# Fitting a helical minibinder to a sucrose phosphatase-like protein

A lysine near the end of a helix offers a binder both a positive charge and a long hydrocarbon stem. It marks the site on our target, a sucrose phosphatase-like domain-containing protein from Bacillales. All structures and outcomes here are computed, so experiments might tell a different story.

Target sequence: MRMFASDLDRTLIYSNKALDDFGQSAESLIGVERKDDKEIAFMTSKALKMLKEISAQMLFVPVTTRTFEQYQRIFIFQESFNFPYAVTSNGANIHYNGTSMEEWSCIVRKRLKAECALLEEMMERSQGFELKGKIKTAENLFFYYILEEKLTAAAKEDIIRLAESFGWRISHQGRKLYFIPNPICKGEAVKFIKDREGINKVFGAGDSVLDHDFLKICDYPYVPNHGELAANKSLSHPYLISNNAGAEAGEEILNDIFNNIQERV

Starting minibinder, 79 residues: MKFKFEKSEEKEEFLEFLERMLNAFVEMLEFLEEMLEKFGNSKGSEEYEELLFLYFFFRRMAREIYLMRKEVKSEEDEQ

Computed backbone of the complex, before any changes:
Amino acid sequence: MRMFASDLDRTLIYSNKALDDFGQSAESLIGVERKDDKEIAFMTSKALKMLKEISAQMLFVPVTTRTFEQYQRIFIFQESFNFPYAVTSNGANIHYNGTSMEEWSCIVRKRLKAECALLEEMMERSQGFELKGKIKTAENLFFYYILEEKLTAAAKEDIIRLAESFGWRISHQGRKLYFIPNPICKGEAVKFIKDREGINKVFGAGDSVLDHDFLKICDYPYVPNHGELAANKSLSHPYLISNNAGAEAGEEILNDIFNNIQERV
Amino acid sequence: MKFKFEKSEEKEEFLEFLERMLNAFVEMLEFLEEMLEKFGNSKGSEEYEELLFLYFFFRRMAREIYLMRKEVKSEEDEQ
């Protein structure tokens, strides 16, 4: 039994902002997410085709920081695919056939009581760094700053150290600096699904420190060239780093997985 | 200075004890959360403050038990 667990944003799907960052045009791409009647995220035609072939041959699990509501805006996943699982809110929720799994939610809620500081306490402590930017919360579970200026490496290390002492972790993705409690973990959610489904081979794709949690249990851990993990020399792990960046990295990863499963058949 | 066990059975018994204690504190926290919600209109009262004190006390204890259990599990070199 095989599984492909993957992050979405800046791994498989690419917003207009992300495309601009890589000098790419949405004109030659397929819109996959819509908001206010405008397409706001994209994939290459080949990537979408490869994902369809992969999902027909193994269990595909999206593993995202998006809330379930935000995940549902990816209309092509809802209309053209039938994914049994979705891991949303960075692992706080697992949806099975569109319904939240209460067994999983209960586990996370119990761990949040004992394994980490309260959201409000962590937010208060983070203010001691006087970070410039707006604070946003996600479902009263975790928070992030939308930074107005870049962090020095030293400042980032200090923030990481403080968060870790309170049972929280940091991920820096573009302008967003995420603070996420340890029990809200993509890896734990992926492991839960892996055990439930009797999976013995895992392909993975992700770009951030938060994705390392599930990539470390993958047999084939893919990372796009532009990702935080590709730039982070502190983590010693044999990632399969793409040659391309941007939307072409997503296509390259999917194509490589597709070719791997054809050779084994 | 740190916990030391003569037998691996003793270590496993201690880990199981800590797990039972942790589960008990989590159950108490769930109850206290329900009470704090029900009495939310009484914020500032002595009774509400007593519930809030117990809530934070049990959170601190739960966290300490969790950290102790984690530390004991990580001490693999003693075998």
């Amino acid at each position: 039994m095989r599984m492909f667990a993957s992050d979405l944003d800046r791994t498989l799907i690419y917003s207009n902002k992300a495309l601009d960052d890589f000098g790419q045009s949405a004109e030659s791409l397929i819109g996959v997410e819509r908001k206010d009647d405008k397409e706001i995220a994209f994939m290459t035609s080949k990537a979408l085709k490869m994902l369809k072939e992969i999902s027909a041959q193994m269990l595909f699990v999206p593993v995202t920081t998006r809330t379930f509501e935000q995940y549902q805006r990816i209309f092509i996943f809802q209309e053209s695919f039938n994914f049994p699982y979705a891991v949303t809110s960075n692992g706080a929720n697992i949806h099975y056939n569109g319904t939240s799994m209460e067994e999983w939610s209960c586990i996370v809620r119990k761990r949040l009581k004992a394994e980490c500081a309260l959201l409000e306490e962590m937010m208060e402590r983070s203010q001691g760094f006087e970070l410039k930017g707006k604070i946003k919360t996600a479902e009263n579970l975790f928070f992030y700053y939308i930074l107005e200026e870049k962090l020095t490496a030293a400042a980032k290390e200090d923030i990481i150290r403080l968060a870790e002492s309170f049972g929280w972790r940091i991920s820096h993705q573009g302008r967003k600096l995420y603070f996420i409690p340890n029990p809200i973990c993509k890896g734990e959610a992926v492991k839960f699904i892996k055990d439930r489904e009797g999976i013995n081979k895992v392909f993975g794709a992700g770009d951030s420190v938060l994705d390392h949690d599930f990539l470390k249990i993958c047999d084939y851990p893919y990372v796009p060239n532009h990702g935080e993990l590709a730039a982070n020399k502190s983590l010693s792990h044999p990632y399969l780093i793409s040659n391309n960046a941007g939307a072409e990295a997503g296509e390259e990863i999917l194509n490589d997985i597709f070719n791997n499963i054809q050779e084994r058949v | 200075m740190k916990f030391k066990f003569e037998k691996s059975e003793e270590k496993e018994e201690f880990l199981e004890f800590l797990e039972r204690m942790l589960n008990a504190f989590v159950e108490m926290l769930e109850f206290l959360e329900e009470m704090l919600e029900k009495f939310g209109n009484s914020k500032g009262s002595e009774e509400y403050e007593e519930l809030l004190f117990l809530y934070f006390f049990f959170r601190r204890m739960a966290r300490e038990i969790y950290l102790m259990r984690k530390e004991v599990k990580s001490e693999e070199d003693e075998q």

That lysine is the target's Lys113. The binder's first helix surrounds it with Val26, Leu29 and Glu30, while Glu33 forms a salt bridge to it. The second helix lays Phe56, Arg59, Ala62, Arg63 and Tyr66 along the target from Lys113 to Leu118, where helix gives way to loop. Each trial mutates the working design, the best binder so far, and is judged against it.

## Where the target's helix meets its loop

The first trial puts isoleucine in place of Leu29 and histidine in place of Tyr66, and comes out ahead in the prediction. The new residues keep their respective target partners, Lys113 and Glu115. The binder's Leu22 now reaches the target's Ala114, while its Arg63 gains a backbone hydrogen bond with Ala114 and contact with Glu115. The helices may sit more snugly, though neither mutation can be credited alone. Both enter the working design.

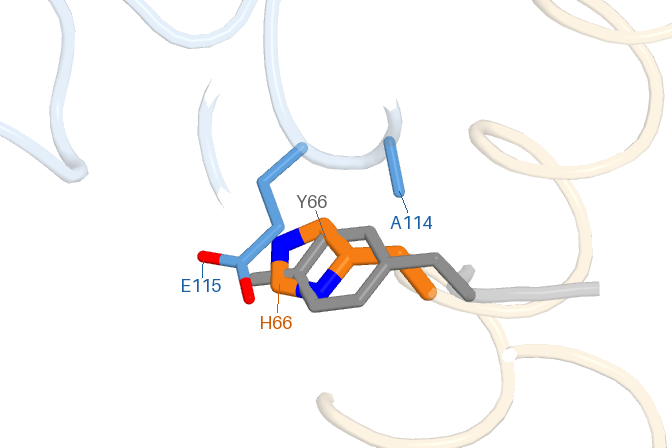
Histidine (orange) in place of Tyr66 (gray), with the target's Ala114 and Glu115 in blue. In every panel, a dashed line is a polar contact in that particular model; only those that persist from model to model count as bonds in the text.

With phenylalanine in place of Leu22 and valine in place of Ala62, predicted affinity decreases sharply. Both original residues touch the target's Ala114, and the variant cannot be placed reliably. Two larger side chains plausibly crowd this spot.

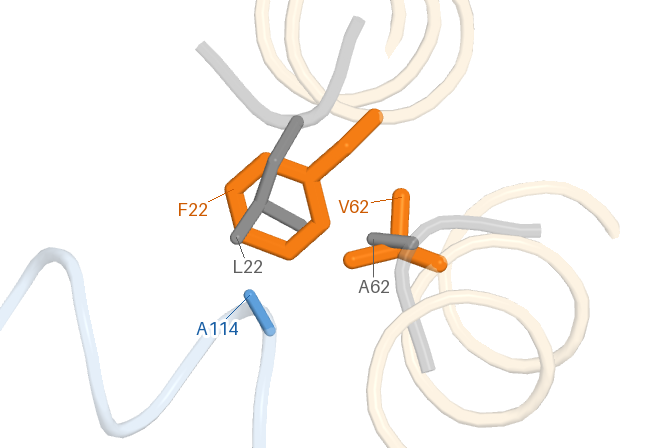
Phenylalanine in place of Leu22 and valine in place of Ala62, near the target's Ala114.

Glutamine in place of Glu30, paired with tryptophan in place of His66, underperforms badly in silico. Trp66 gains a hydrogen bond to the target's Glu115, but Gln30 only grazes Lys113. The binder also loses the contacts of Leu22 and Arg63 with Ala114, and Arg59's bond to the Lys113 backbone. A new hydrogen bond need not repay the disturbance around it.

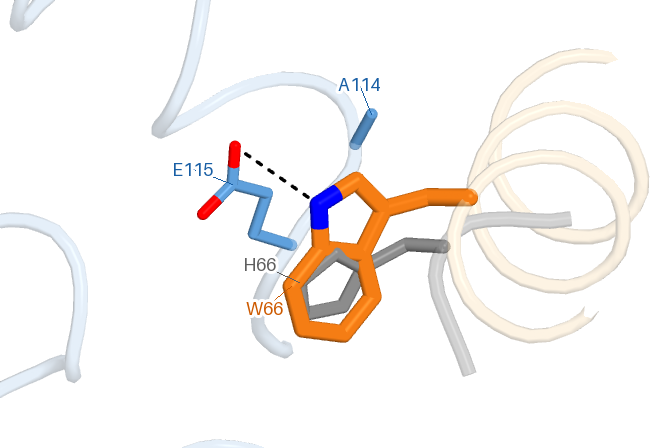
Tryptophan in place of His66, beside the target's Ala114 and Glu115.

## The binder's tail and the middle of the interface

Arginine in place of Glu78 leaves predicted affinity about level. Neither residue makes lasting target contact from the binder's tail, which probably explains why reversing the charge matters so little. Glu78 stays.

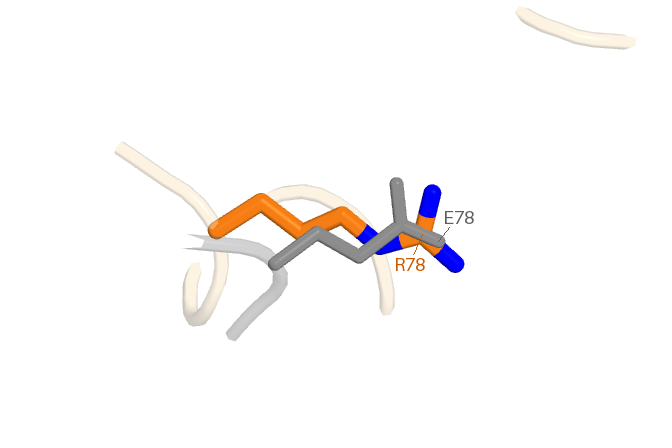
Arginine in place of Glu78, with the old binder overlaid on the new pose and no target residue nearby.

The modelled interaction gets much weaker with tyrosine in place of both Arg59 and His66. Arg59 had hydrogen-bonded to the target backbone at Leu112, Lys113 and Cys116, and the variant has no dependable binding arrangement. A tyrosine hydroxyl cannot reproduce arginine's fan of hydrogen-bond donors, a likely cause, although the mutation at 66 may contribute.

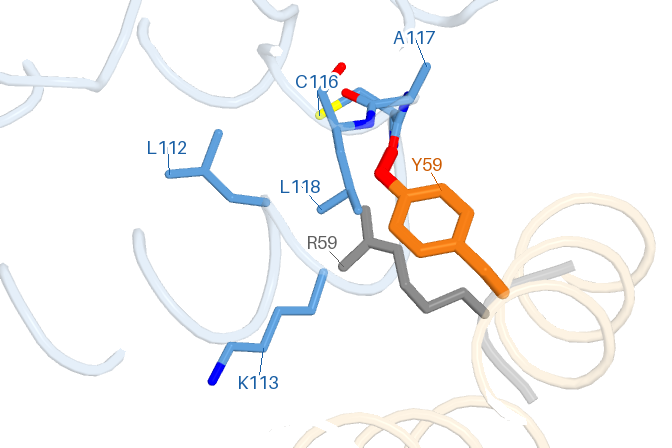
Tyrosine in place of Arg59, with the target's Leu112, Lys113, Cys116 and Leu118.

Phenylalanine in place of Ile29 comes out far behind in the prediction. Isoleucine rests against the target's Lys113, whereas the variant finds no convincing fit. Since leucine also fits here, the rigid aromatic ring is probably too bulky.

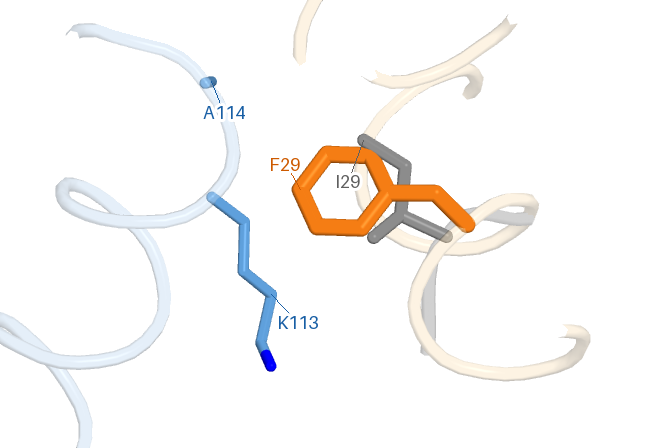
Phenylalanine in place of Ile29, overlaid on the earlier pose near the target's Lys113 and Ala114.

## Along the target's loop

Next, arginine in place of His66 greatly decreases predicted affinity. Histidine lies against the target's Glu115, so a positive charge might seem attractive, yet no trustworthy complex emerges. Shape may matter more here than complementary charge.

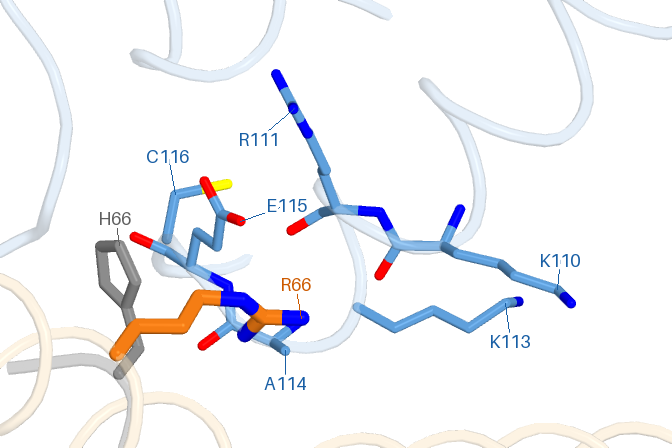
Arginine in place of His66, overlaid on the earlier pose around the target's Lys113 to Cys116.

A trial combining glutamate in place of Arg63 with proline in place of His66 underperforms severely in silico. Arg63 had touched the target's Glu115 and Phe166 and bonded to nearby backbone, but now the binder's placement is uncertain. Glutamate could repel Glu115, and proline, lacking a backbone amide hydrogen, could disrupt the binder's second helix.

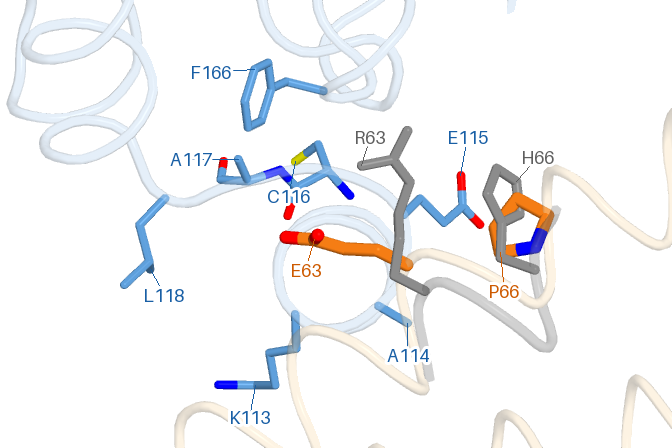
Glutamate in place of Arg63 and proline in place of His66, overlaid on the earlier pose near the target's Glu115 and Phe166.

With valine in place of Phe56, the modelled interaction gets weaker. The ring had leaned on the target's Leu118, which valine seems too short to reach. The binder's Arg59 also loses its bond to the Lys113 backbone, and a new contact from Arg63 to the target's Cys116 does not appear to compensate.

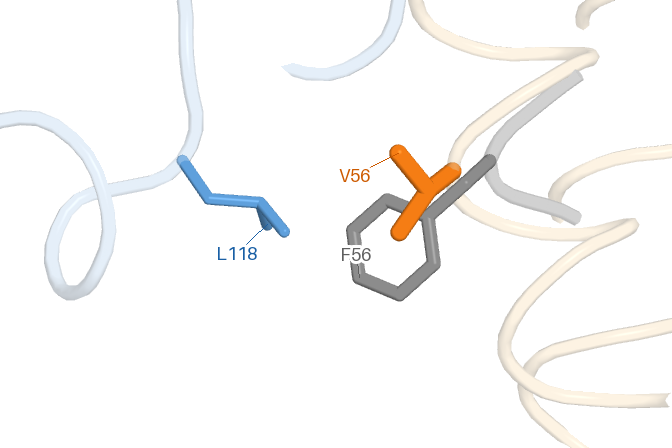
Valine in place of Phe56, with the target's Leu118.

Lysine in place of Glu30 and tyrosine in place of His66 together fall far behind in the prediction. The old residues meet the target's Lys113 and Glu115, while the variant yields no credible complex. Repulsion between Lys30 and Lys113 is a reasonable guess, but the paired mutation leaves the cause open.

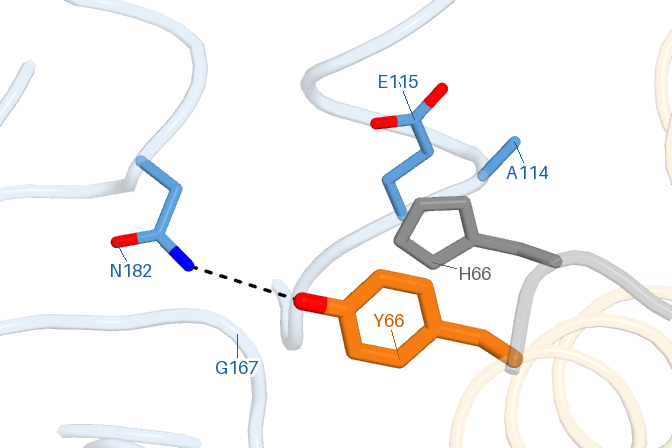
Tyrosine in place of His66, with the target's Ala114, Glu115, Gly167 and Asn182.

Alanine in place of Leu15 plus phenylalanine in place of Arg63 performs much like the working design in silico. Position 15 has no stable target contact either way. Phe63 gives up arginine's hydrogen bonds to the target's Ser165 and Phe166, but spreads across Glu115, Cys116 and Ser165 to Gly167, perhaps an even trade. The bond with Ala114 survives, as it involves only backbone atoms. Neither mutation is kept.

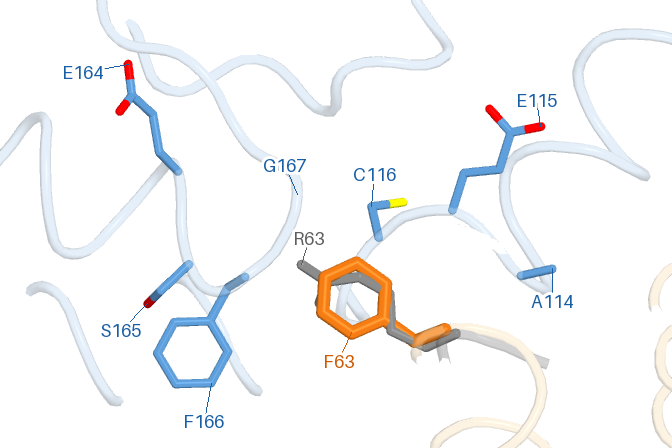
Phenylalanine in place of Arg63, among the target's Ala114 to Cys116 and Glu164 to Gly167.

## The salt bridge and the binder's two helices

Predicted affinity decreases with aspartate in place of Glu33. Both form the salt bridge to the target's Lys113, so the contacts alone do not explain the loss. Aspartate is one carbon shorter and may reach the lysine with poorer geometry.

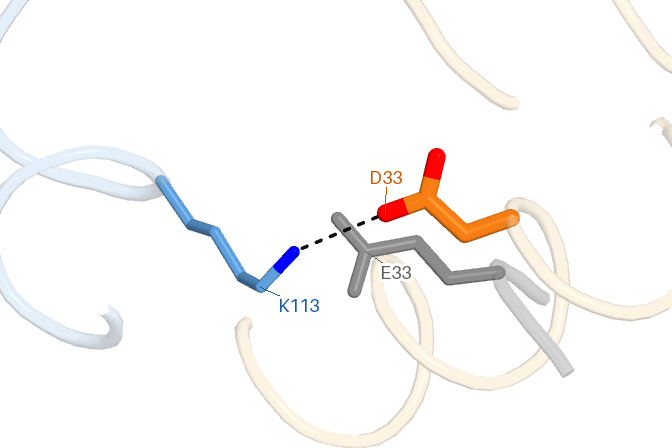
Aspartate in place of Glu33, with the target's Lys113.

Alanine in place of Glu71 leaves the modelled interaction essentially unchanged. This second-helix position has no steady partner on the target before or after, and the working design retains glutamate.

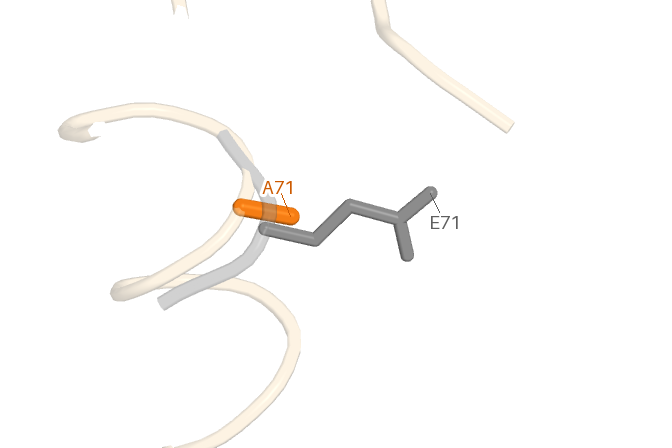
Alanine in place of Glu71, with no target residue close enough to show.

Methionine in place of His66 underperforms by a wide margin in silico. Where histidine met the target's Glu115, the methionine variant gives no reliable picture of binding. As with arginine, a flexible chain seems a poor substitute for a compact polar ring.

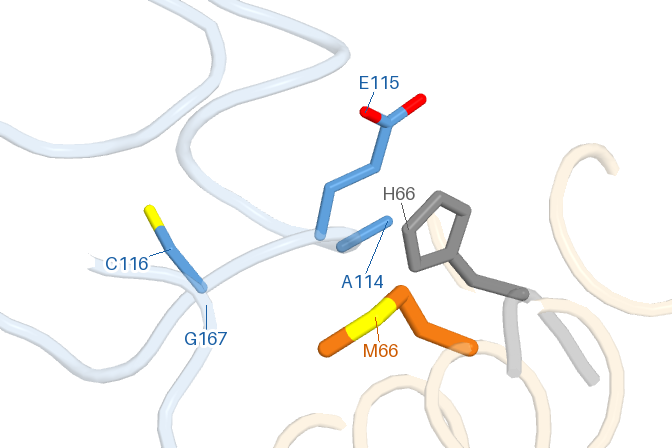
Methionine in place of His66, near the target's Ala114, Glu115, Cys116 and Gly167.

With isoleucine in place of Leu22, predicted affinity increases. Leucine rests against the target's Ala114, while isoleucine only brushes it, so added contact at this position is not the explanation. Branching closer to the backbone may subtly change how the helices settle. Ile22 joins the working design.

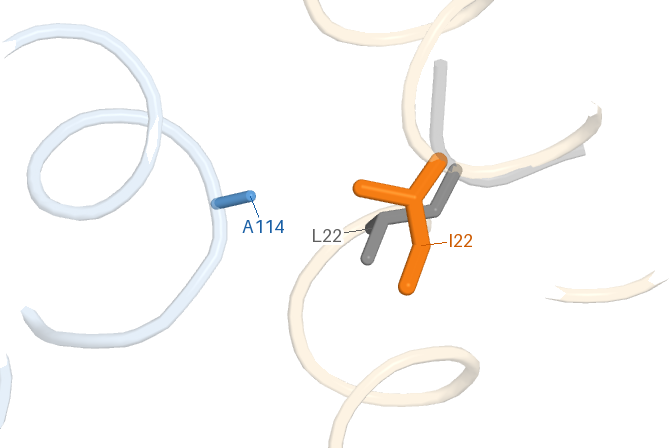
Isoleucine in place of Leu22, beside the target's Ala114.

Phenylalanine in place of Arg63, now with arginine in place of Glu78, comes out about even in the prediction. Phe63 preserves contacts with the target's Ala114, Glu115 and Cys116 and adds Ser165 to Gly167, while residue 78 remains disengaged. A broader footprint brings no evident benefit, and neither mutation is adopted.

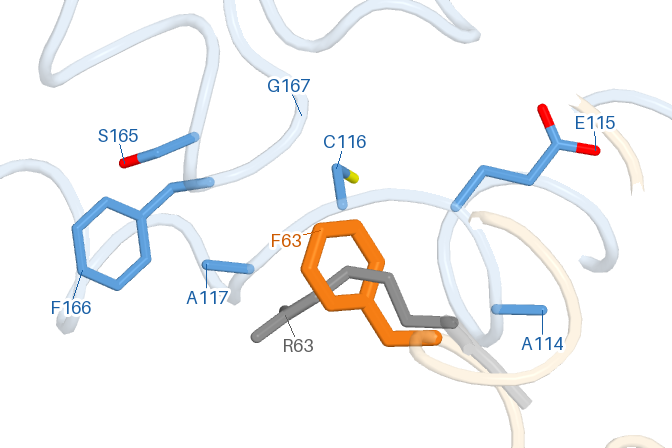
Phenylalanine in place of Arg63, with the target's Ala114 to Ala117 and Ser165 to Gly167.

## The interface as a whole

The best design carries isoleucine in place of both Leu22 and Leu29, and histidine in place of Tyr66. It far outperforms the starting binder in silico, and its interface is predicted with confidence.

Final sequence: MKFKFEKSEEKEEFLEFLERMINAFVEMIEFLEEMLEKFGNSKGSEEYEELLFLYFFFRRMAREIHLMRKEVKSEEDEQ

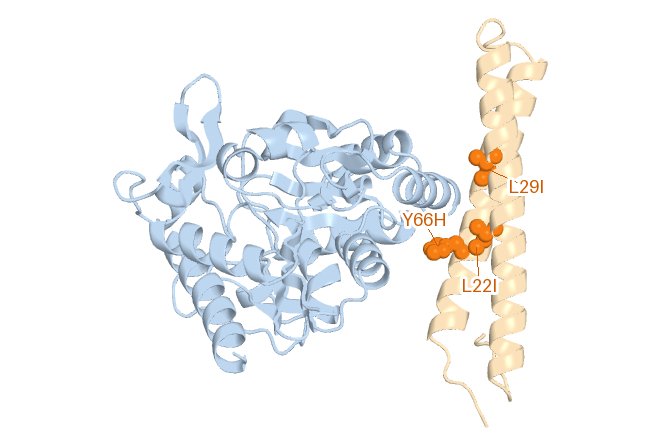
The final complex, with the target pale blue, the binder pale orange and the mutated side chains as orange spheres.

On the binder's first helix, the predictions favor enclosing the target's Lys113 with an aliphatic residue at 29 and glutamate at 33, and probably at 30 too. Val26 covers the target's Lys110, and isoleucine is preferred to leucine at 22.

On the second helix, they favor a large hydrophobic residue at 56 for the target's Leu118, and histidine at 66 beside Glu115, which also forms a salt bridge with the binder's Arg69. Paired mutations suggest keeping arginine at 59 to hold the target backbone and a small residue at 62 against Ala114. Position 63 accepts arginine or phenylalanine, while 15, 71 and 78 tolerate the mutations tried.

The predictions argue against an aromatic ring at 29, shorter side chains at 33 or 56, and long flexible ones at 66. More tentatively, they discourage extra bulk around the target's Ala114, like charges facing Lys113 or Glu115, and proline within the binder's second helix.